Interviewer: The target is a DUF4031 domain-containing protein from Myxococcus, possibly a single domain of it, and the binder is a nanobody.

Target sequence: MTVYVDQLVPHPPPKDPATRRAGARHGHRWCHLLCDPDGEAELHAMAARIGLKREWFQAPPNASKPHYDLTPPVRADALAWGAVELERDGLRAYFARWNEHLAQRSAQR

Starting design: QVQLQESGGGLVQPGGSLRLSCAASGTTLSDGATGWYRQAPGKERELVASIYVDGGTKYAESVEGRFTISRDNVKNTLYLQMNSLKPEDTAMYYCRDRRFDSWGQGTQVTVSS

This is the structural model for those sequences.
């Protein structure tokens, strides 16, 4: 099972000044530590190794897909331990795998 | 509040050795990823070595085989053993706790004939 990181994105300036200041304190950029469907065990193992707390984990219904948020130095730690960087084509394939998984769950209702 | 204090830097000849220490308070180093960084004059700060929660380590290519990172969980102290030092290792060395994103004040290492 593979664990992924997506791209660090500049956070668009939020309209709320307090939220804008909070983003500035965290470097204005972040990415996600991701897994494939049924890959949560590997996701949690990577997260623990690089020092993320389990309580920071996000998943449905509070998020669309299982993930952890990463700052730039922690993203580098994930890559050092074999996380796969998702770029344009890789990210497209990742979404396709999740869309197929979710469609199968809906068809089984 | 996390406090990190580096020590052990100094002047050393090429081929020599130094051991850096980073004493921590306000955090338990074994609970997060930590590492040593260095900054030479006019250059950006670069990662030198990391140690992870499970004790796994990673090194910059330029120091692999010469430097060893370790952690003493009883003393809550991070170490960097630097062997076979080269002039290009001259820099200010910092420890960093990545969970809290905290830095020490640094210790100078100068490698010169």
């Amino acid at each position: 099972m593979t664990v992924y990181v997506d791209q660090l994105v500049p956070h668009p300036p939020p309209k709320d000044p307090a939220t804008r200041r909070a983003g500035a304190r965290h470097g204005h950029r972040w990415c996600h530590l991701l897994c494939d469907p049924d890959g949560e065990a590997e996701l949690h193992a990577m997260a623990a190794r690089i020092g993320l707390k389990r309580e920071w984990f996000q998943a449905p219904p509070n998020a669309s897909k299982p993930h952890y948020d990463l700052t730039p130095p922690v993203r580098a730690d994930a890559l050092a331990w074999g996380a796969v960087e998702l770029e344009r084509d890789g990210l497209r394939a990742y979404f396709a795998r999740w869309n197929e998984h979710l469609a199968q769950r809906s068809a089984q209702r | 509040q996390v406090q990190l204090q580096e020590s052990g830097g100094g002047l050393v000849q090429p081929g020599g050795s130094l051991r850096l220490s980073c004493a921590a308070s306000g955090t338990t180093l074994s609970d997060g990823a930590t590492g040593w960084y260095r900054q030479a004059p006019g250059k950006e700060r670069e990662l030198v070595a990391s140690i992870y929660v499970d004790g796994g380590t990673k090194y910059a290519e330029s120091v692999e085989g010469r430097f060893t990172i370790s952690r003493d969980n009883v003393k809550n102290t991070l170490y960097l053993q630097m062997n076979s030092l080269k002039p290009e290792d001259t820099a200010m060395y910092y420890c960093r706790d990545r969970r809290f994103d905290s830095w020490g004040q640094g210790t100078q290492v100068t490698v010169s004939s």

How does this design sit on the target?

Designer: The prediction finds no reliable placement for it. Every structure and effect on binding here is computed, with no experiment behind it. Residues are numbered sequentially along each chain, without an antibody scheme. Mutations are always in the binder, and each variant is built on and compared with the best design so far, the reference.

Interviewer: Explain what D54->P, in CDR2, does to binding.

Designer: It impairs predicted binding. Proline removes a negative charge and constrains the backbone, but neither version has a trustworthy pose, so no contact explains the drop. The starting design remains the reference.

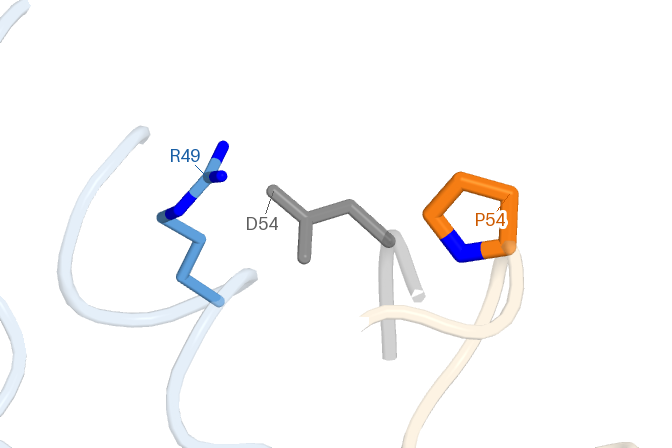
D54->P near target R49, with the old side chain gray, the new one orange and target residues blue, as in all the close-ups. Here and below, any dashes link polar atoms that lie close in one sampled model; a bond that most other predictions lack is treated as absent in the text.

Interviewer: How does D31->E + F100->W fare against the reference?

Designer: Far better in the prediction, and a definite pose emerges. In CDR1, E31 grazes the target's G51, while in CDR3, W100 rests against A18 on a target helix. Glutamate reaches farther than aspartate, and tryptophan offers a broader face than phenylalanine. Either could help the binder settle, but they arrive together, so neither can take the credit. This variant becomes the reference.

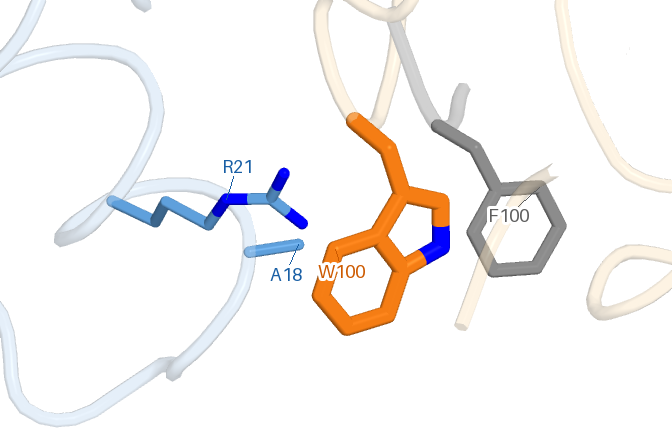
F100->W beside target A18 and R21.

Interviewer: Tell me plainly whether G32->R + D101->N helps or harms.

Designer: It harms predicted binding badly, and the pose becomes uncertain. In the reference, the binder's G32 just brushes target G51. The binder's D101 lies against target A22, with a backbone hydrogen bond to R25 and a hydrogen bond to H26. Arginine may be too bulky at 32, or neutral asparagine may suit that basic patch less well than aspartate.

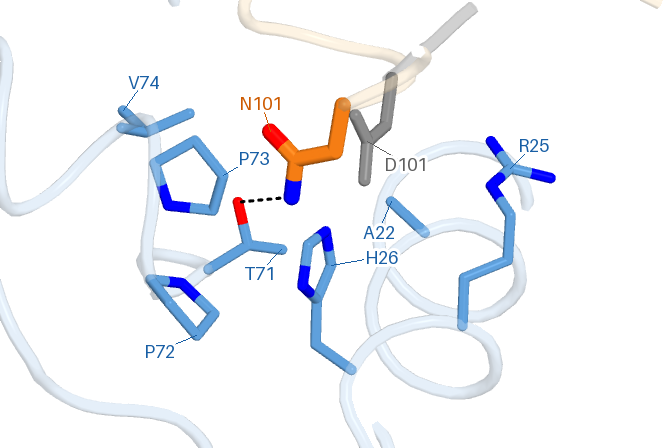
D101->N with target A22, R25, H26 and P73 among the residues drawn.

Interviewer: Is Y52->F a gain-of-affinity mutation?

Designer: No, predicted affinity falls sharply. The binder's Y52, in CDR2, nestles among target R49, I50, D77 and W81 and hydrogen-bonds to D77. Phenylalanine keeps those neighbors but lacks the hydroxyl that makes the bond, and a new contact between binder K58 and target A80 does not compensate. Since the ring packing survives, I infer that the hydroxyl matters a great deal, giving the target's carboxylate a polar partner beside a nonpolar patch.

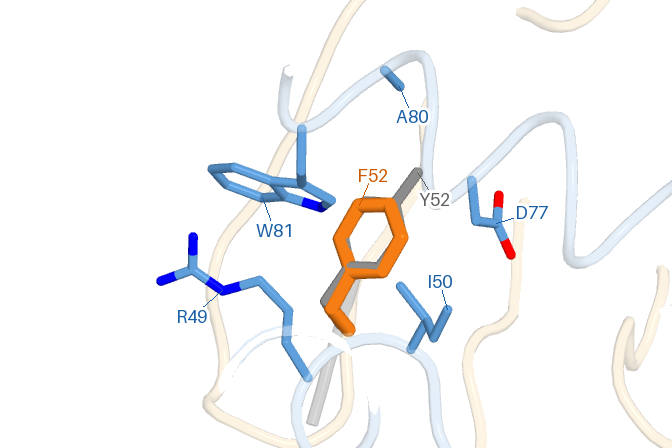
Y52->F among target R49, I50, D77, A80 and W81.

Interviewer: Does Y52->R + D54->K push affinity up or down?

Designer: Far down, the model predicts, with no dependable pose left. The tyrosine's ring and hydroxyl go, as does the salt bridge from binder D54 to target R49. Arginine might in principle pair with target D77, but both new side chains bring positive charge toward R49. Repulsion and lost packing are each plausible causes.

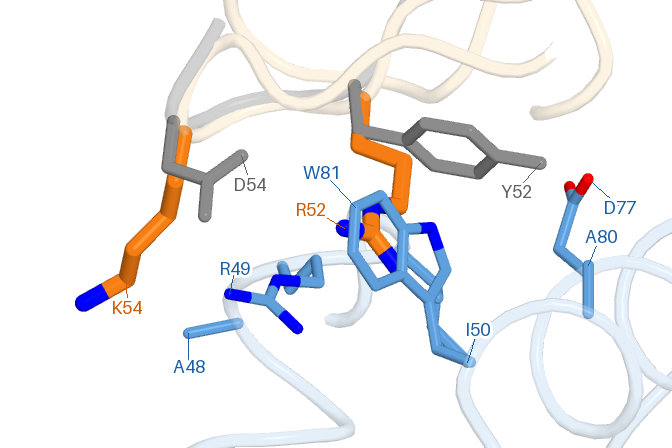
Y52->R + D54->K laid onto the reference pose, near target R49, I50, D77 and W81.

Interviewer: What does R99->I, in CDR3, do to binding?

Designer: It enhances predicted binding. The arginine touches target A18 and W56; isoleucine keeps W56 and trades A18 for G51. Elsewhere, binder E31 gains a salt bridge with target K53, binder A33 meets I50, and binder V53 meets A48. A compact hydrophobic side chain probably suits the tryptophan surface, and removing a positive charge near the target's K53 may let the loops sit closer. This is the new reference, carrying E31, I99 and W100.

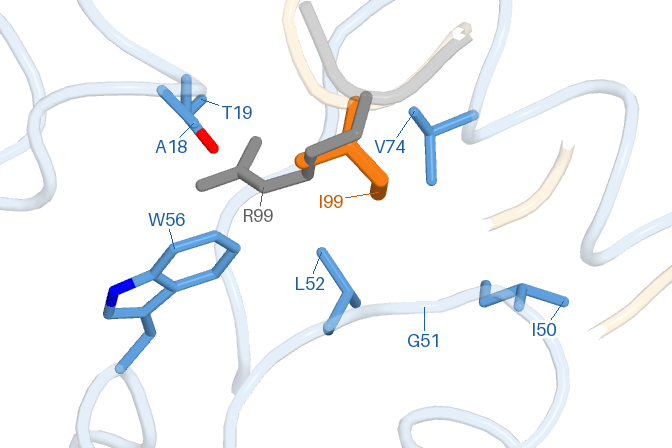
R99->I with target A18, G51 and W56 among its surroundings.

Interviewer: How does Y52->L compare with that reference?

Designer: It is predicted to fare much worse, and its placement is unreliable. Leucine is hydrophobic, but it has neither a flat ring to lay among target R49, I50 and W81 nor a hydroxyl for D77. As with phenylalanine, nonpolar bulk alone seems insufficient.

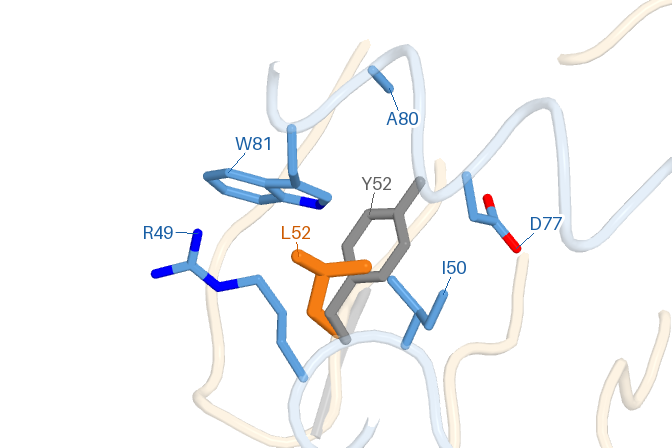
Y52->L overlaid on the reference pose, among target R49, I50, D77 and W81.

Interviewer: Does Y52->F + W100->F help or harm?

Designer: It does heavy harm in the prediction, leaving no credible pose. The hydroxyl that bonds to target D77 goes again, and a smaller ring replaces W100, which in this reference covers target P17, A18 and R21. Y52->F is already very costly alone, so this says little about phenylalanine at 100.

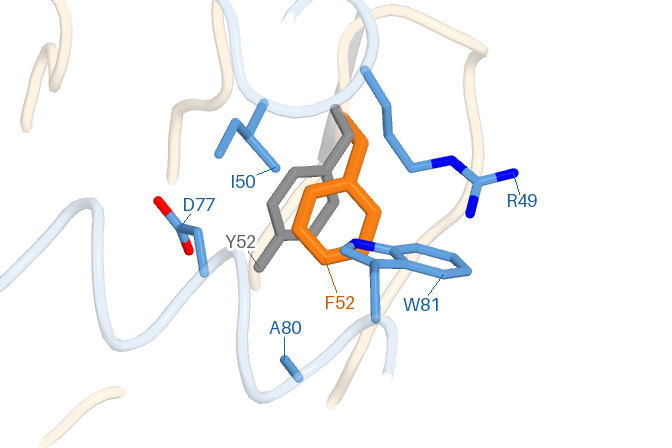
Y52->F placed on the reference pose, beside target R49, I50, D77 and W81.

Interviewer: Would T57->P + D101->K count as a gain in affinity?

Designer: No, computed affinity drops steeply and the model cannot place the binder. T57, in CDR2, only skims target W81, though proline could distort the backbone there. Lysine at 101 reverses the charge beside target R25 and H26, where aspartate makes hydrogen bonds. That looks unfavorable, but the pair cannot show which mutation is responsible.

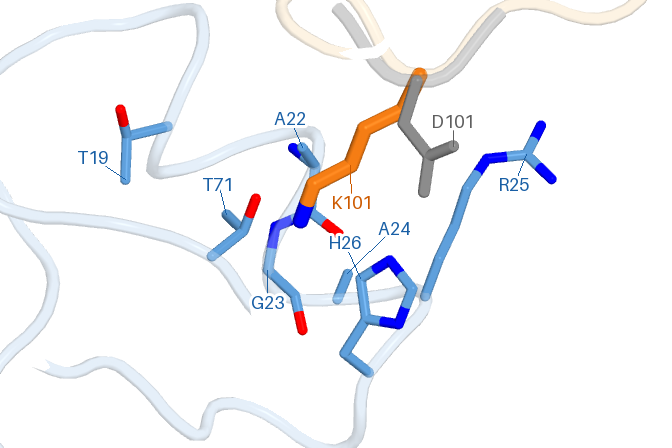
D101->K superimposed on the reference pose, near target A22, R25 and H26.

Interviewer: I'd welcome your opinion on whether V53->E moves affinity up or down.

Designer: Down, by a large predicted margin, and the pose is in doubt. The binder's V53 sits against target A48 and R49, and its backbone hydrogen-bonds to the backbone of R49. Glutamate might seem a natural partner for an arginine, but where main chains approach this closely, a longer, charged side chain may have neither room nor enough water around it.

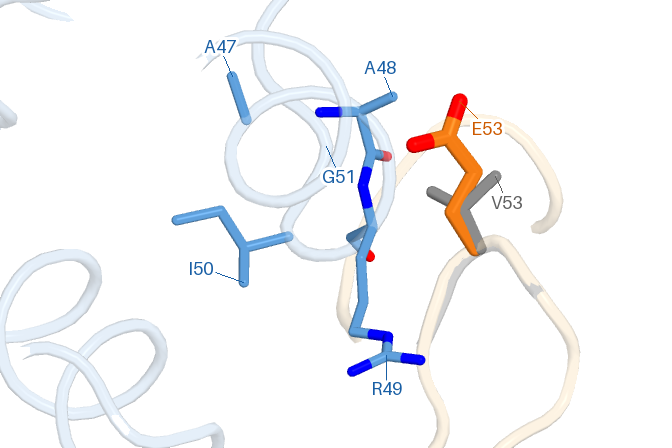
V53->E laid onto the reference pose, next to target A48, R49 and I50.

Interviewer: Explain the effect of D54->V + R98->Q.

Designer: It severely impairs predicted binding, and no clear pose remains. In the reference, binder D54 forms a salt bridge with target R49, while R98, in CDR3, lies against target P73 and forms one with D77. Both replacements are neutral, so the loss of charge pairing is a likely cause, though I cannot divide the cost between them.

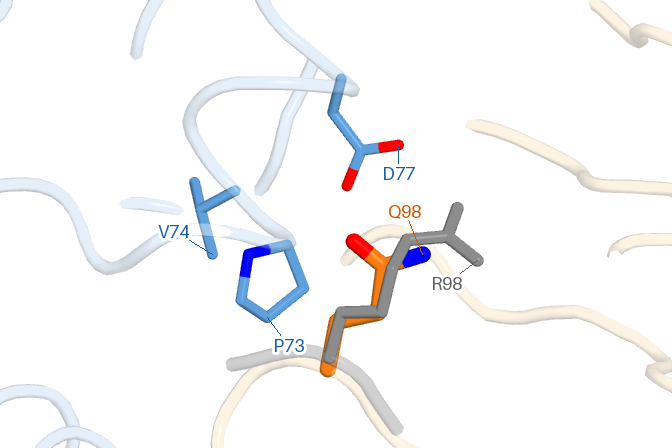
R98->Q overlaid on the reference pose, with target P73, V74 and D77.

Interviewer: How does T57->V fare?

Designer: About equally, by the prediction. Valine has nearly the shape of threonine, with a methyl in place of the hydroxyl, and both make only glancing contact with target W81. This hydroxyl seems dispensable, unlike the one on the binder's Y52. The reference keeps T57.

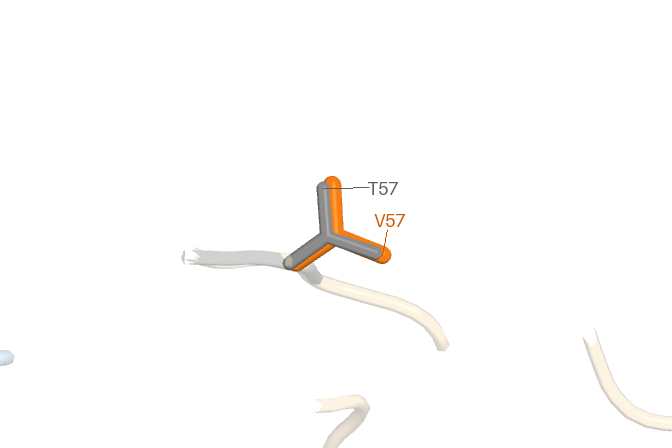
T57->V, with no target residue close enough to be drawn.

Interviewer: Plainly, does G32->P + D101->N help or harm?

Designer: It harms predicted binding greatly, with no settled placement. Proline stiffens CDR1 where a flexible glycine brushes target G51, and asparagine again removes the charge facing target R25 and H26. Both variants containing D101->N also replace G32, so either position could account for both losses.

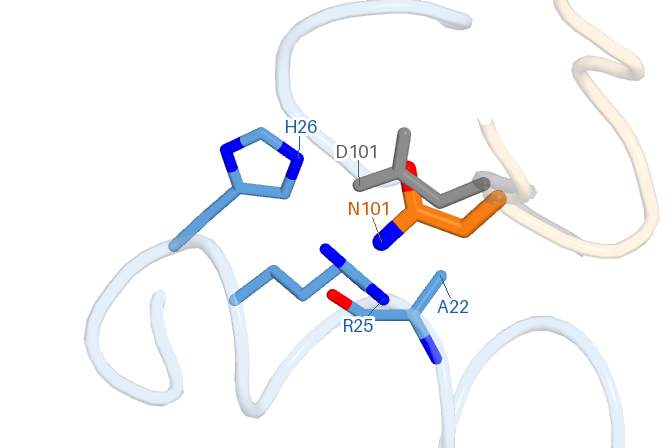
D101->N placed on the reference pose, beside target A22, R25 and H26.

Interviewer: Is I99->R + W100->E an affinity gain?

Designer: No, it reduces modelled affinity, though the binder keeps a pose. Arginine at 99 still touches target W56, but loses G51 and sits close to the like charge of target K53. Glutamate at 100 gives up the tryptophan's packing on target P17, A18 and R21 for a salt bridge with R21 and a backbone hydrogen bond to R25. The binder's A33 and V53 also lose their contacts with target I50 and A48, the ones that appear with R99->I. The new polar bonds apparently do not offset the lost packing and the repulsion.

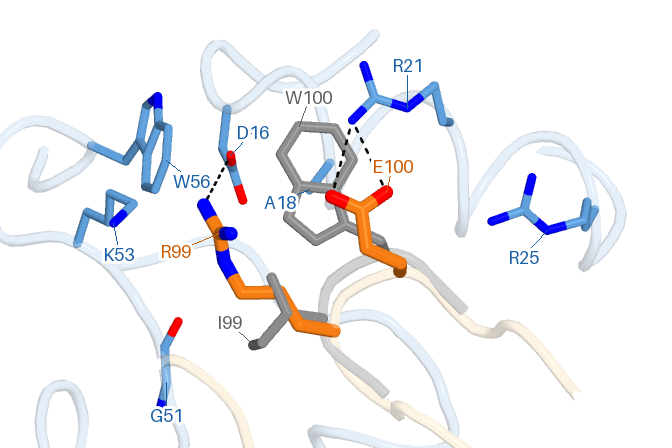
I99->R + W100->E among target A18, R21, R25, G51, K53 and W56.

Interviewer: Which way does V53->L push affinity?

Designer: Steeply down in the model, and the pose becomes unreliable. Leucine preserves the hydrophobic character beside target A48 and R49, but it is longer and branches farther from the backbone. Since glutamate is also costly here, I suspect shape matters: valine may be compact enough to allow the backbone hydrogen bond to R49.

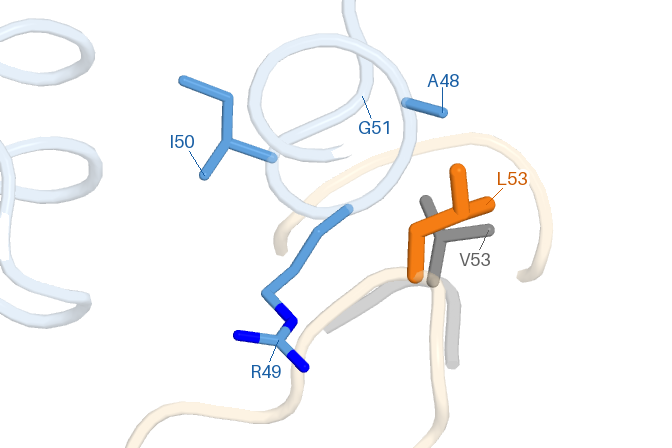
V53->L superimposed on the reference pose, near target A48, R49, I50 and G51.

Interviewer: What does A33->P do to binding?

Designer: It strongly impairs predicted binding, leaving the placement unresolved. The binder's A33, in CDR1, sets its methyl against target I50. Proline is nonpolar too, but adds a ring, removes the backbone NH and restricts the chain's angles. It may crowd that contact or reshape the loop.

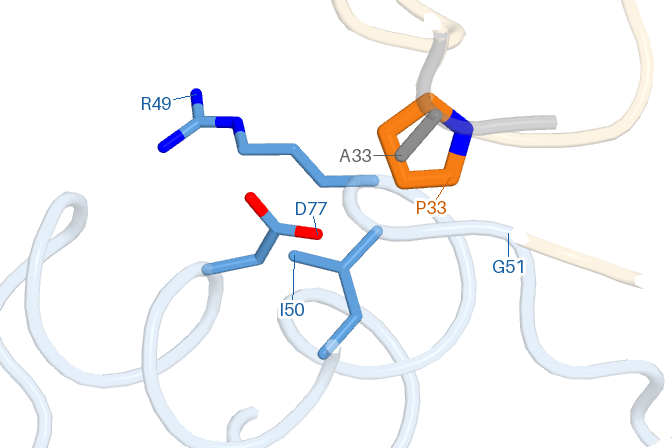
A33->P laid onto the reference pose, with target R49, I50, G51 and D77.

Interviewer: How does Y52->W + T57->A fare against the reference?

Designer: Far worse, according to the model, and without a convincing pose. Tryptophan is aromatic and can donate a hydrogen bond, but it is wider than tyrosine and its donor sits elsewhere, so it may miss target D77 or crowd I50 and W81. Position 57 only skims target W81, so I suspect the change at 52, although alanine is not tested alone.

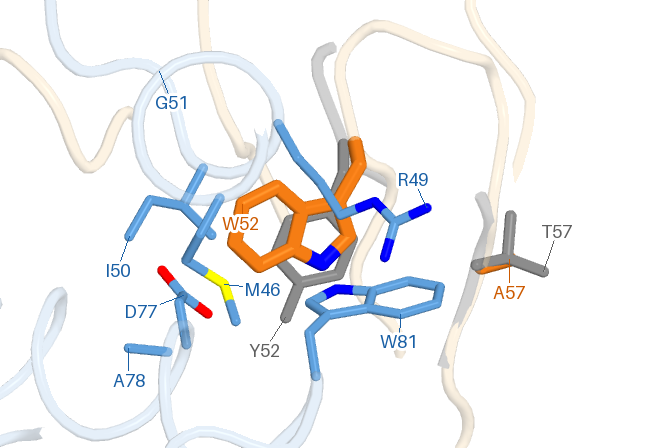
Y52->W + T57->A overlaid on the reference pose, with target R49, I50, D77 and W81.

Interviewer: Does R96->Y + R98->K, both in CDR3, help or harm?

Designer: It harms predicted binding, though a pose survives. Tyrosine at 96 touches target P73, as the arginine does. Lysine at 98 keeps the salt bridge with target D77 but no longer contacts P73, and binder A33 loses target I50. Arginine's broad, flat tip may supply packing that lysine cannot, but the change at 96 could contribute too.

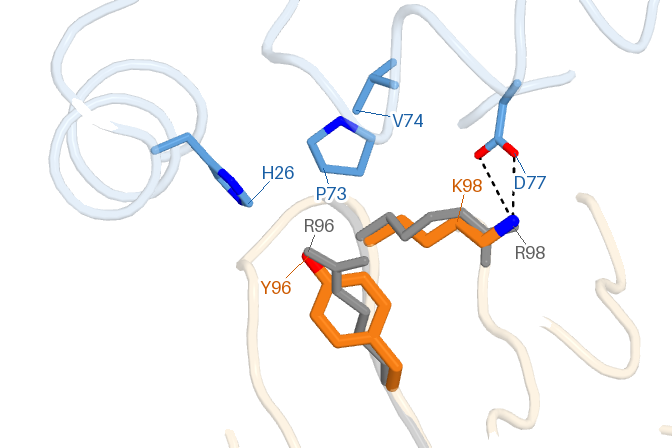
R96->Y + R98->K near target H26, P73, V74 and D77.

Interviewer: Is D54->Q + D101->K a gain-of-affinity pair?

Designer: No, expected affinity is far lower, and the pose is uncertain. Glutamine cannot reproduce the salt bridge from binder D54 to target R49, and lysine puts positive charge where D101 meets target R25 and H26. Both remove an acid facing a basic part of the target, which plausibly explains the loss, though their separate effects are unknown.

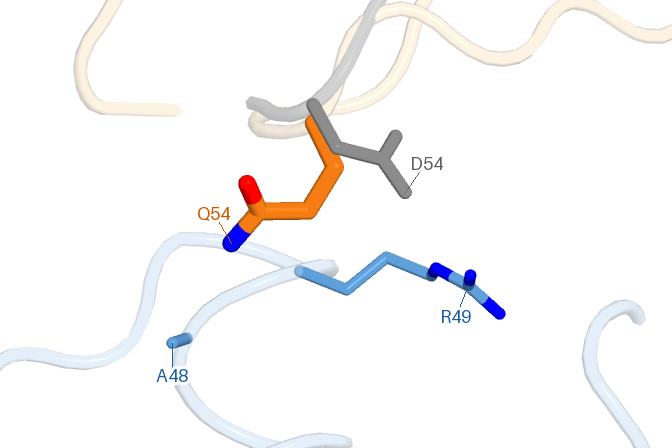
D54->Q placed on the reference pose, beside target A48 and R49.

Interviewer: Which design comes out best overall?

Designer: The one carrying D31->E + R99->I + F100->W. It is predicted to bind far better than the start, with an interface the model is sure of.

Final design: QVQLQESGGGLVQPGGSLRLSCAASGTTLSEGATGWYRQAPGKERELVASIYVDGGTKYAESVEGRFTISRDNVKNTLYLQMNSLKPEDTAMYYCRDRIWDSWGQGTQVTVSS

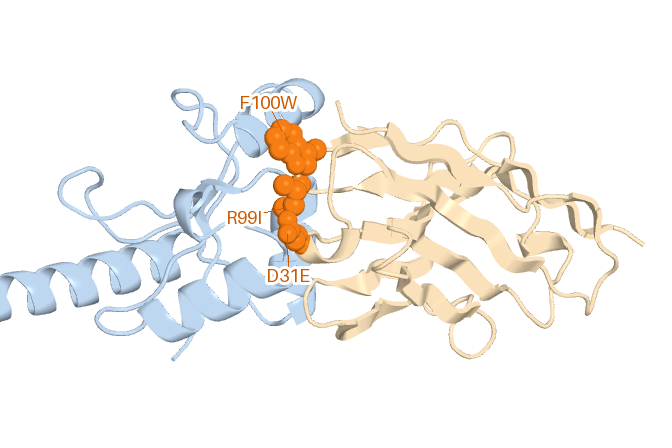
The whole final complex, with the target pale blue, the binder pale orange and the side chains that differ from the start as orange spheres.

Interviewer: So what does this target want from a binder?

Designer: The predictions favor a close-fitting CDR2 against the target's R49, I50, D77 and W81. The clearest preference is tyrosine at binder position 52, with its ring for packing and its hydroxyl for D77. Beside it, they favor compact valine at 53, where the backbone bonds to target R49. Binder K58 adds contact with target W81 and a hydrogen bond to the backbone of A80, while position 57 accepts threonine or valine.

They also favor nonpolar packing from binder I99 against target G51 and W56, and from a small A33 against target I50. The best design lays W100 over target P17, A18 and R21, and R96 against P73. Around these sit complementary polar partners: binder E31 for target K53, D54 for R49, R98 for D77, and D101 for R25 and H26. Support for those, and for W100 and R96, rests on contacts and paired mutations, so their individual worth is less certain.

The predictions argue against replacing the tyrosine at 52, lengthening the side chain at 53, or putting proline at 33 or arginine at 99. More tentatively, they disfavor replacing G32 and neutralizing or reversing the charges at 54, 98 and 101.